Engineer: The target is a DUF3572 family protein from Alphaproteobacteria, possibly just one domain of it: MDKDRAEIISINCLSFIAADEKYLAGYLNLTGTDIYQLKKNTENPDEMPSILASVLDYLMQNETYLIEFSEVYEVDPTDIQKARRLFPGADLF

The starting binder is an antibody Fv: VH: EVQLVESGGVLVKPGGSLKLSCAASGFTFSSYRMSWVRQTPEKRLEWVATINKKGDRTYYTDDVKGRFTVSRDNARNNLFLQMSHLRSEDTGIYYCSRNDDSNAVDFWGRGTTLTVSS VL: DIQMTQSPTSLSVSVGETVTITCRISENAFFAVAWYQQKEGKSPQLLVYAASYLADGVPSRFSGSGSGTQYSLKINSLQSEDFGNYYCQHTLPKGSTFGGGTKVEIK

What does the site look like?

Analyst: It is mostly helical. Residues are numbered sequentially along each chain; the antibody's carry HC or LC for heavy or light chain, and all others belong to the target. LC Tyr49 and LC Tyr53 lie against Ile8, while LC Phe30 and LC Phe31 cover a patch that includes Leu14, Ala18 and Met48. The backbone of HC Asp101 hydrogen-bonds to Asn12. Along an acidic stretch, HC Arg57 forms salt bridges with Glu68 and Glu71, and HC Arg33 with the loop residue Glu74. All structures and binding outcomes here are predictions, with no measured affinities behind them.

Engineer: The starting design is the current lead, then. What does HC S102N in CDR-H3 do?

Analyst: The predicted effect is negative. HC Ser102 only grazes Ile8 and Asn12, and the larger asparagine does no more. Elsewhere, LC Asn28 gains contact with Lys39 and HC Asn52 loses contact with Glu74. The local contacts offer no clear explanation.

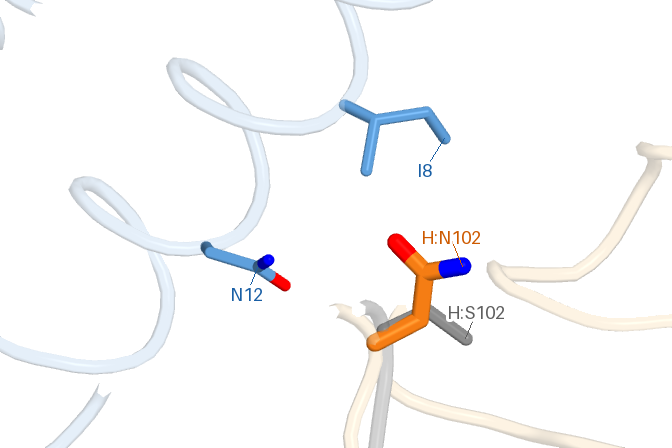
HC S102N near Ile8 and Asn12, with the old side chain gray, the new one orange and target residues blue. The close-ups each come from a single predicted structure, whose polar contacts are dashed; the discussion ignores those that don't recur across predictions.

Engineer: And its neighbor, with HC D101W?

Analyst: Predicted affinity is far lower. HC Asp101 has a backbone hydrogen bond to Asn12, whereas the tryptophan cannot be placed with confidence. A bulky ring may not fit where a small acid sits, though the uncertain structure leaves that as a guess.

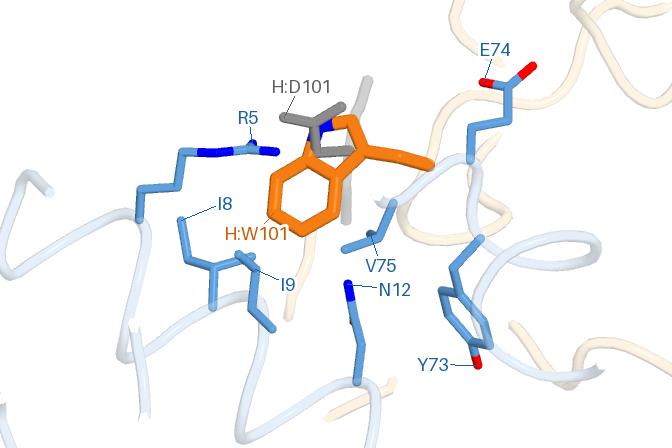
HC D101W with the target's Arg5, Ile8, Asn12 and Glu74.

Engineer: What about LC K94N in CDR-L3?

Analyst: Predicted affinity is essentially unchanged. LC Lys94 forms a salt bridge with Glu68 and rests against Val72; the shorter, neutral asparagine keeps neither contact. That ion pair apparently adds little, and the current lead keeps its lysine.

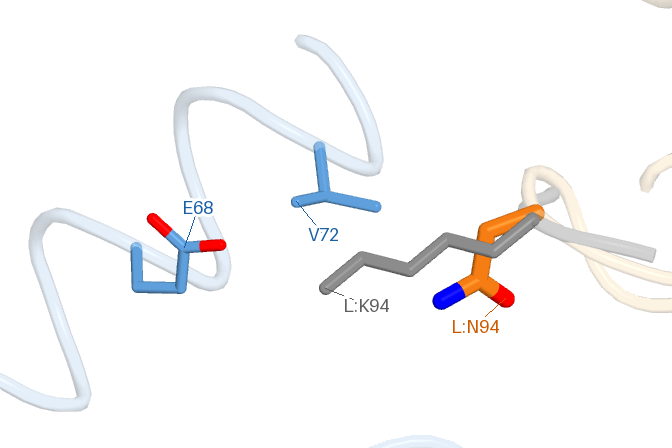
LC K94N with the target's Glu68 and Val72.

Engineer: How does LC Y53W in CDR-L2 fare?

Analyst: It is predicted to impair binding. LC Tyr53 lies against Asp4 and Ile8 and hydrogen-bonds to Glu7. Tryptophan touches all three but makes no such bond, and HC Arg57 also loses its salt bridge with Glu68. A larger ring seems a poor substitute for the tyrosine hydroxyl.

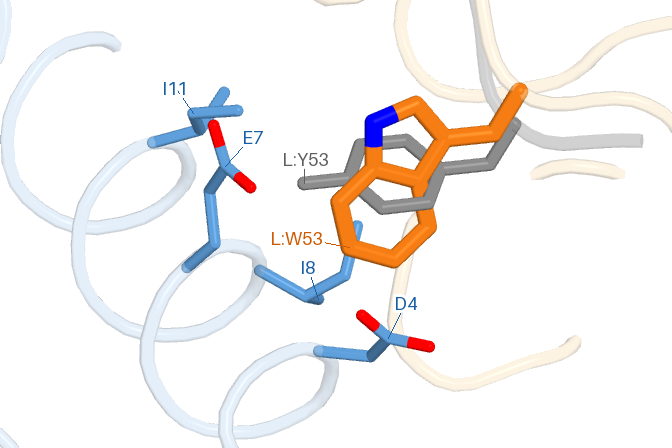
LC Y53W with the target's Asp4, Glu7, Ile8 and Ile11.

Engineer: Does HC S31D in CDR-H1 matter?

Analyst: The predicted effect is neutral. Neither serine nor aspartate makes lasting contact with the target, so the added charge has no evident partner. The current lead stays as it is.

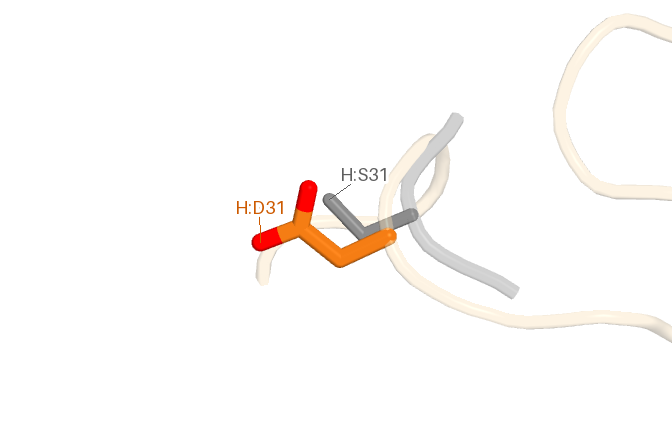
HC S31D, with no target residue close enough to be drawn.

Engineer: What happens with LC F30Y in CDR-L1?

Analyst: This substitution is predicted to improve binding, and it enters the current lead. LC Phe30 sits against Leu14, Ala18, Leu38 and Thr42, with its backbone hydrogen-bonded to Ser15. Tyrosine retains that bond and the Leu14 and Ala18 contacts but gives up the other two. Its hydroxyl has no identified partner, so the contacts do not account for the gain.

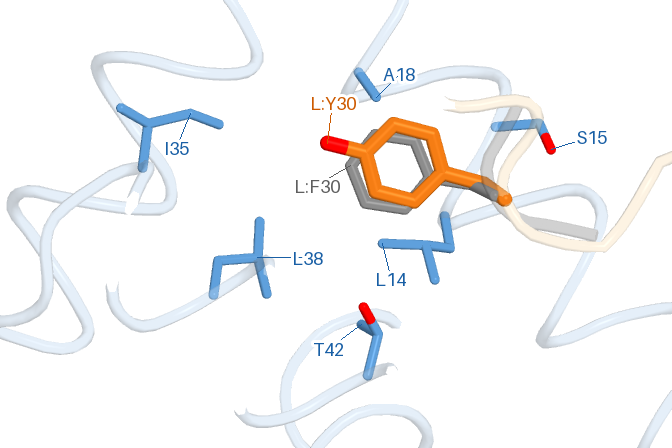
LC F30Y with the target's Leu14, Ser15, Ala18, Leu38 and Thr42.

Engineer: And HC K53R in CDR-H2?

Analyst: Predicted affinity is higher, so the current lead takes this too. Like lysine, arginine leans on Glu74 and hydrogen-bonds to it through its own backbone, but it adds a bond to the backbone of Glu74. HC Arg33 also settles against Glu74, while HC Asn52 loses contact with it. The guanidinium group may help engage this loop, though the cause could lie in that wider adjustment.

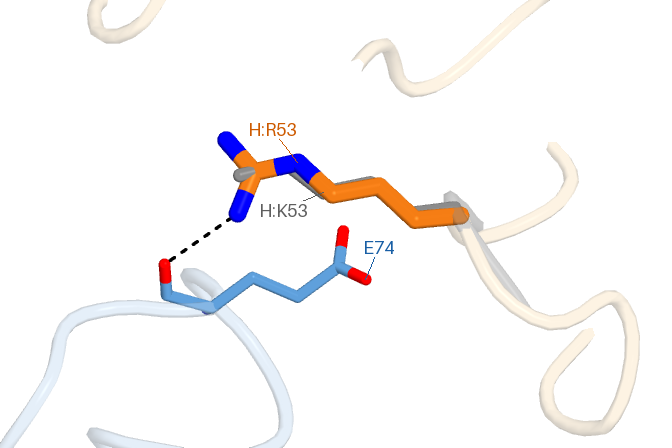
HC K53R with the target's Glu74.

Engineer: Back in CDR-H3, what does HC S102Q give?

Analyst: A negative predicted effect. Where serine only brushes Ile8 and Asn12, glutamine presses against both and hydrogen-bonds to Asn12. However, HC Arg57 stops packing against Glu71. The longer side chain may shift the fit elsewhere; extra local contacts do not guarantee a better design.

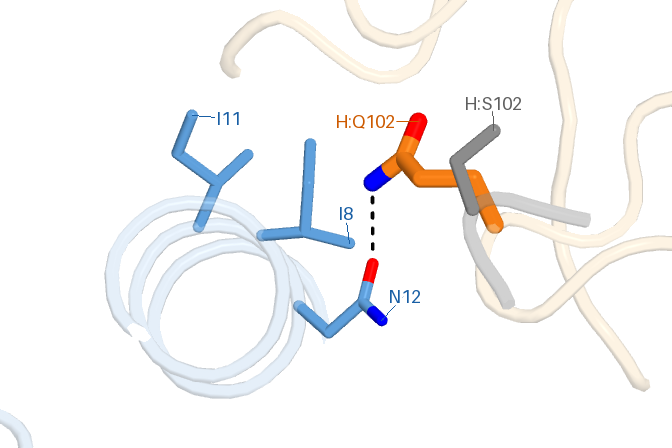
HC S102Q with the target's Ile8, Ile11 and Asn12.

Engineer: What is the outcome for LC Y53D?

Analyst: Predicted affinity is lower. The tyrosine's contacts with Asp4, Glu7 and Ile8 disappear, hydrogen bond included, and aspartate puts a negative charge close to Glu7. Lost packing and repulsion probably both contribute. New contacts from HC Ser102 to Ile8 and from LC Phe31 to Ile11 do not compensate.

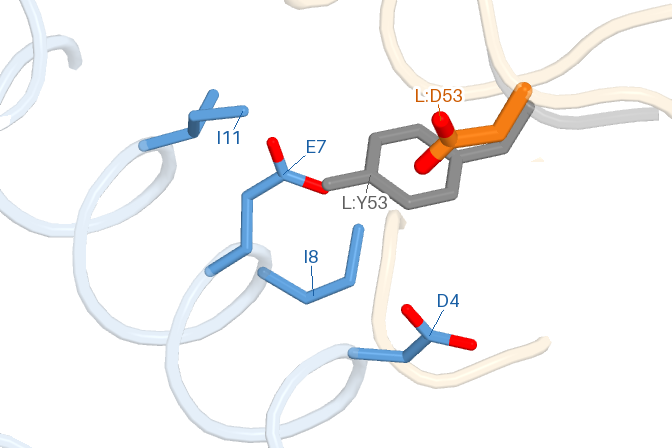
LC Y53D with the target's Asp4, Glu7, Ile8 and Ile11.

Engineer: How about HC K54R in CDR-H2?

Analyst: It leaves predicted affinity about level and is not kept. Both lysine and arginine are only just within reach of Glu74, so this exchange of positive side chains has little to act on.

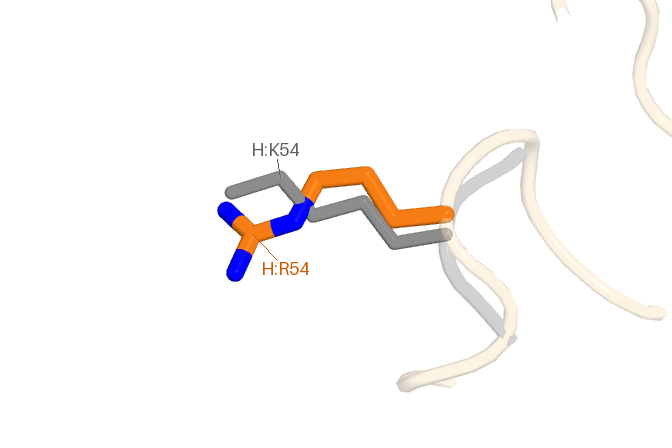
HC K54R, with no target residue close enough to be drawn.

Engineer: And LC Y53A?

Analyst: Alanine is predicted to impair binding. It maintains none of the tyrosine's contacts with Asp4, Glu7 or Ile8. Since it brings no charge, losing those interactions seems costly even without repulsion. Tryptophan, aspartate and alanine all lack the hydrogen bond to Glu7, which suggests that bond matters.

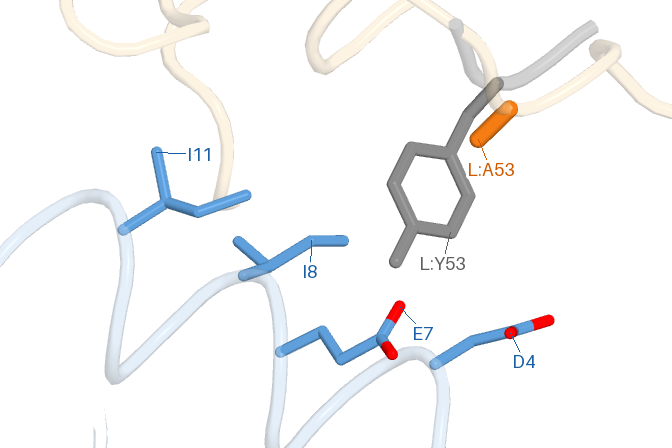
LC Y53A with the target's Asp4, Glu7, Ile8 and Ile11.

Engineer: What does the trial of LC A32Q in CDR-L1 show?

Analyst: The predicted effect is positive, and the substitution joins the current lead. Alanine hardly reaches Ser15, while glutamine rests on it and hydrogen-bonds to Asn12. LC Tyr30 also gains packing against Ser15, and LC Phe31 against Ile11. The longer, polar side chain plausibly fills a gap and helps seat the loop on this helix.

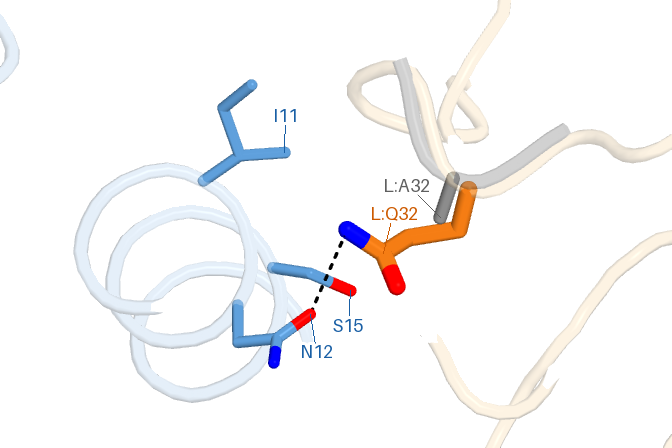
LC A32Q with the target's Ile11, Asn12 and Ser15.

Engineer: What if the new CDR-H2 arginine changes, with HC R53Q?

Analyst: There is little change in predicted affinity, and arginine stays. Glutamine loses the bond to the backbone of Glu74, but still lies against that residue and bonds to it through its own backbone. Neither the extra bond nor the positive charge looks essential here, which cautions against crediting that bond for the earlier gain.

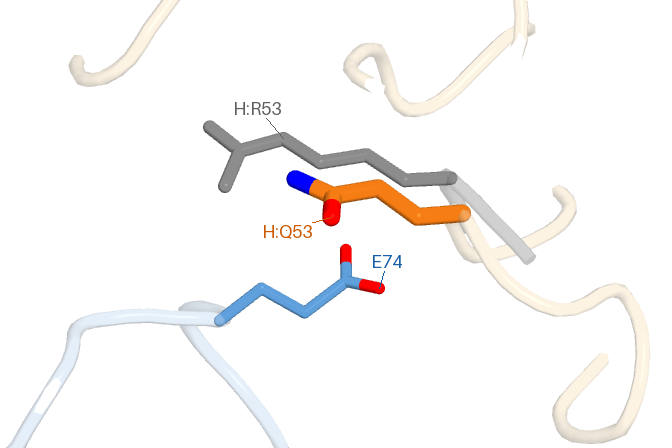
HC R53Q with the target's Glu74.

Engineer: How does LC Y30A compare?

Analyst: Its predicted affinity is lower. LC Tyr30 covers Leu14, Ser15 and Ala18, but alanine reaches only Ser15. Uncovering the two nonpolar residues is the likely cost.

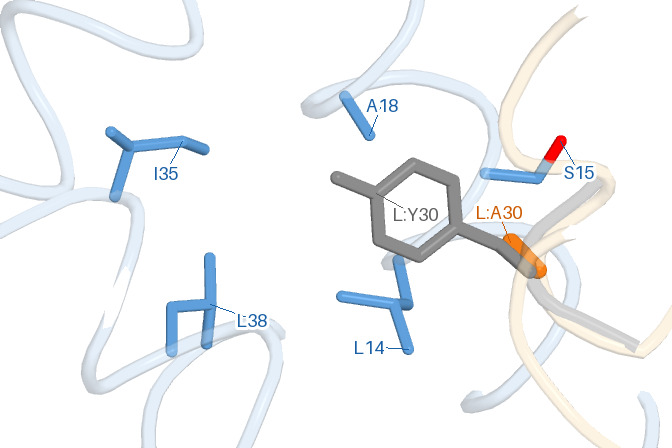
LC Y30A with the target's Leu14, Ser15 and Ala18.

Engineer: What does HC S102N do when made in the current lead?

Analyst: This time the predicted effect is neutral. Serine just skims Ile8, whereas asparagine hydrogen-bonds to Asn12, and LC Phe31 loses contact with Ile11. Those changes may cancel, and serine is retained. The same substitution was unfavorable in the starting design, so its effect appears to depend on the surrounding sequence.

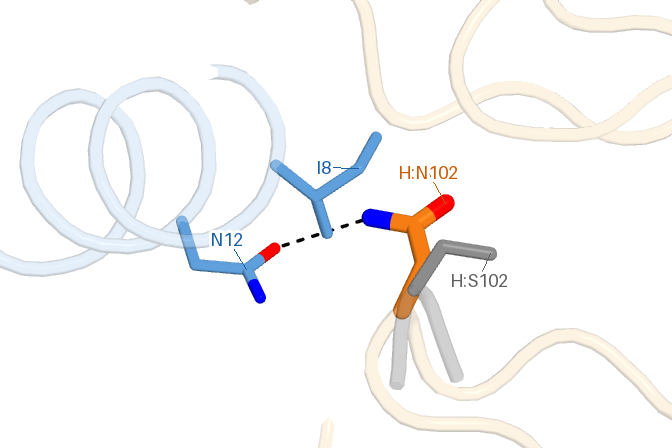
HC S102N with the target's Ile8 and Asn12.

Engineer: And LC Y30R?

Analyst: It is predicted to impair binding severely. Arginine keeps the tyrosine's contacts with Ser15 and Ala18 but loses Leu14. Alanine loses more contacts at less cost, so missing packing is unlikely to be the whole explanation. A positive charge beside a largely nonpolar patch may add its own penalty.

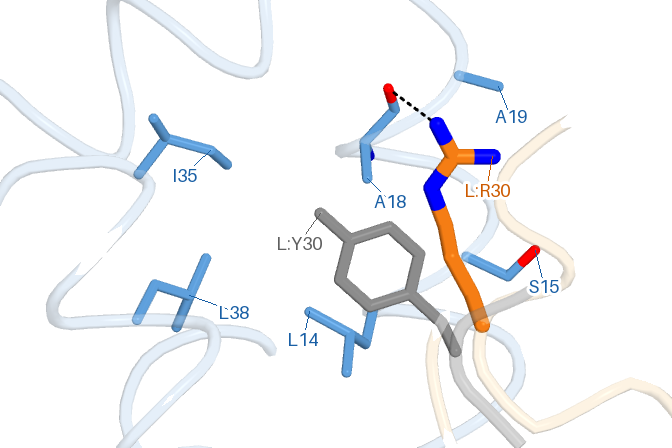
LC Y30R with the target's Leu14, Ser15, Ala18 and Leu38.

Engineer: What about HC R57N in CDR-H2?

Analyst: Predicted affinity stays about the same, so the current lead is unchanged. HC Arg57 lies against Glu71 and forms a salt bridge with it, while asparagine has no stable target contact. As with LC Lys94, the ion pair seems dispensable, perhaps because water competes for both charges.

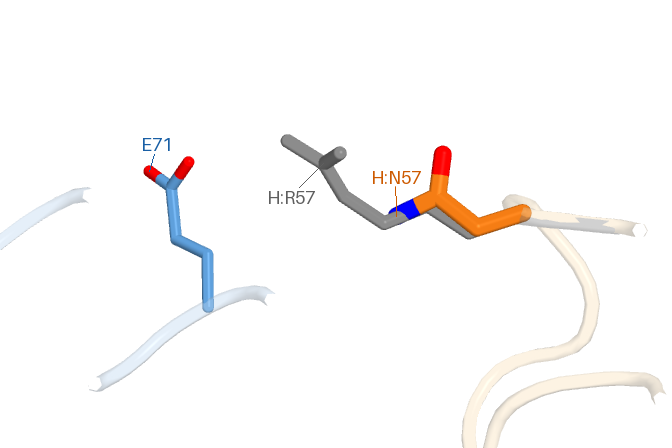
HC R57N with the target's Glu71.

Engineer: Which design is best overall?

Analyst: The one carrying HC K53R and LC F30Y/A32Q: VH: EVQLVESGGVLVKPGGSLKLSCAASGFTFSSYRMSWVRQTPEKRLEWVATINRKGDRTYYTDDVKGRFTVSRDNARNNLFLQMSHLRSEDTGIYYCSRNDDSNAVDFWGRGTTLTVSS VL: DIQMTQSPTSLSVSVGETVTITCRISENAYFQVAWYQQKEGKSPQLLVYAASYLADGVPSRFSGSGSGTQYSLKINSLQSEDFGNYYCQHTLPKGSTFGGGTKVEIK

Its predicted affinity is far higher than that of the starting design, and its interface is modelled with confidence. In that model, HC Asp101 also forms a salt bridge with Arg5, and LC Lys94 retains only its contact with Val72.

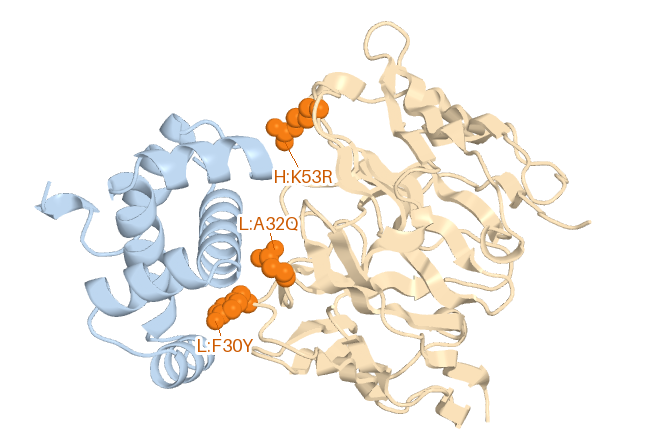
The whole final complex, with the target pale blue, the binder pale orange and side chains that differ from the start as orange spheres.

Engineer: So what does this target want from a binder?

Analyst: The predictions favor close, chemically matched coverage of the helix running from Asp4 to Ala18. That means an aromatic ring, preferably tyrosine, at LC 30 over Leu14 and Ala18; glutamine at LC 32 to reach Asn12 and Ser15; and tyrosine at LC 53 to cover Ile8 and bond to Glu7. In CDR-H3 they favor keeping aspartate at HC 101, near Arg5 and Asn12, and a small serine at HC 102.

At Glu74, they favor arginine over lysine at HC 53, with glutamine about as good as arginine. HC Arg33 also holds that loop, while LC Phe31, LC Tyr49 and LC Pro93 supply nonpolar packing, but no trial tests those residues. The salt bridges from HC 57 and LC 94 each appear optional.

The predictions argue most strongly against tryptophan at HC 101 and arginine at LC 30. They also disfavor glutamine at HC 102, shrinking the tyrosines at LC 30 or LC 53 to alanine, and putting tryptophan or a negative charge at LC 53 beside Glu7.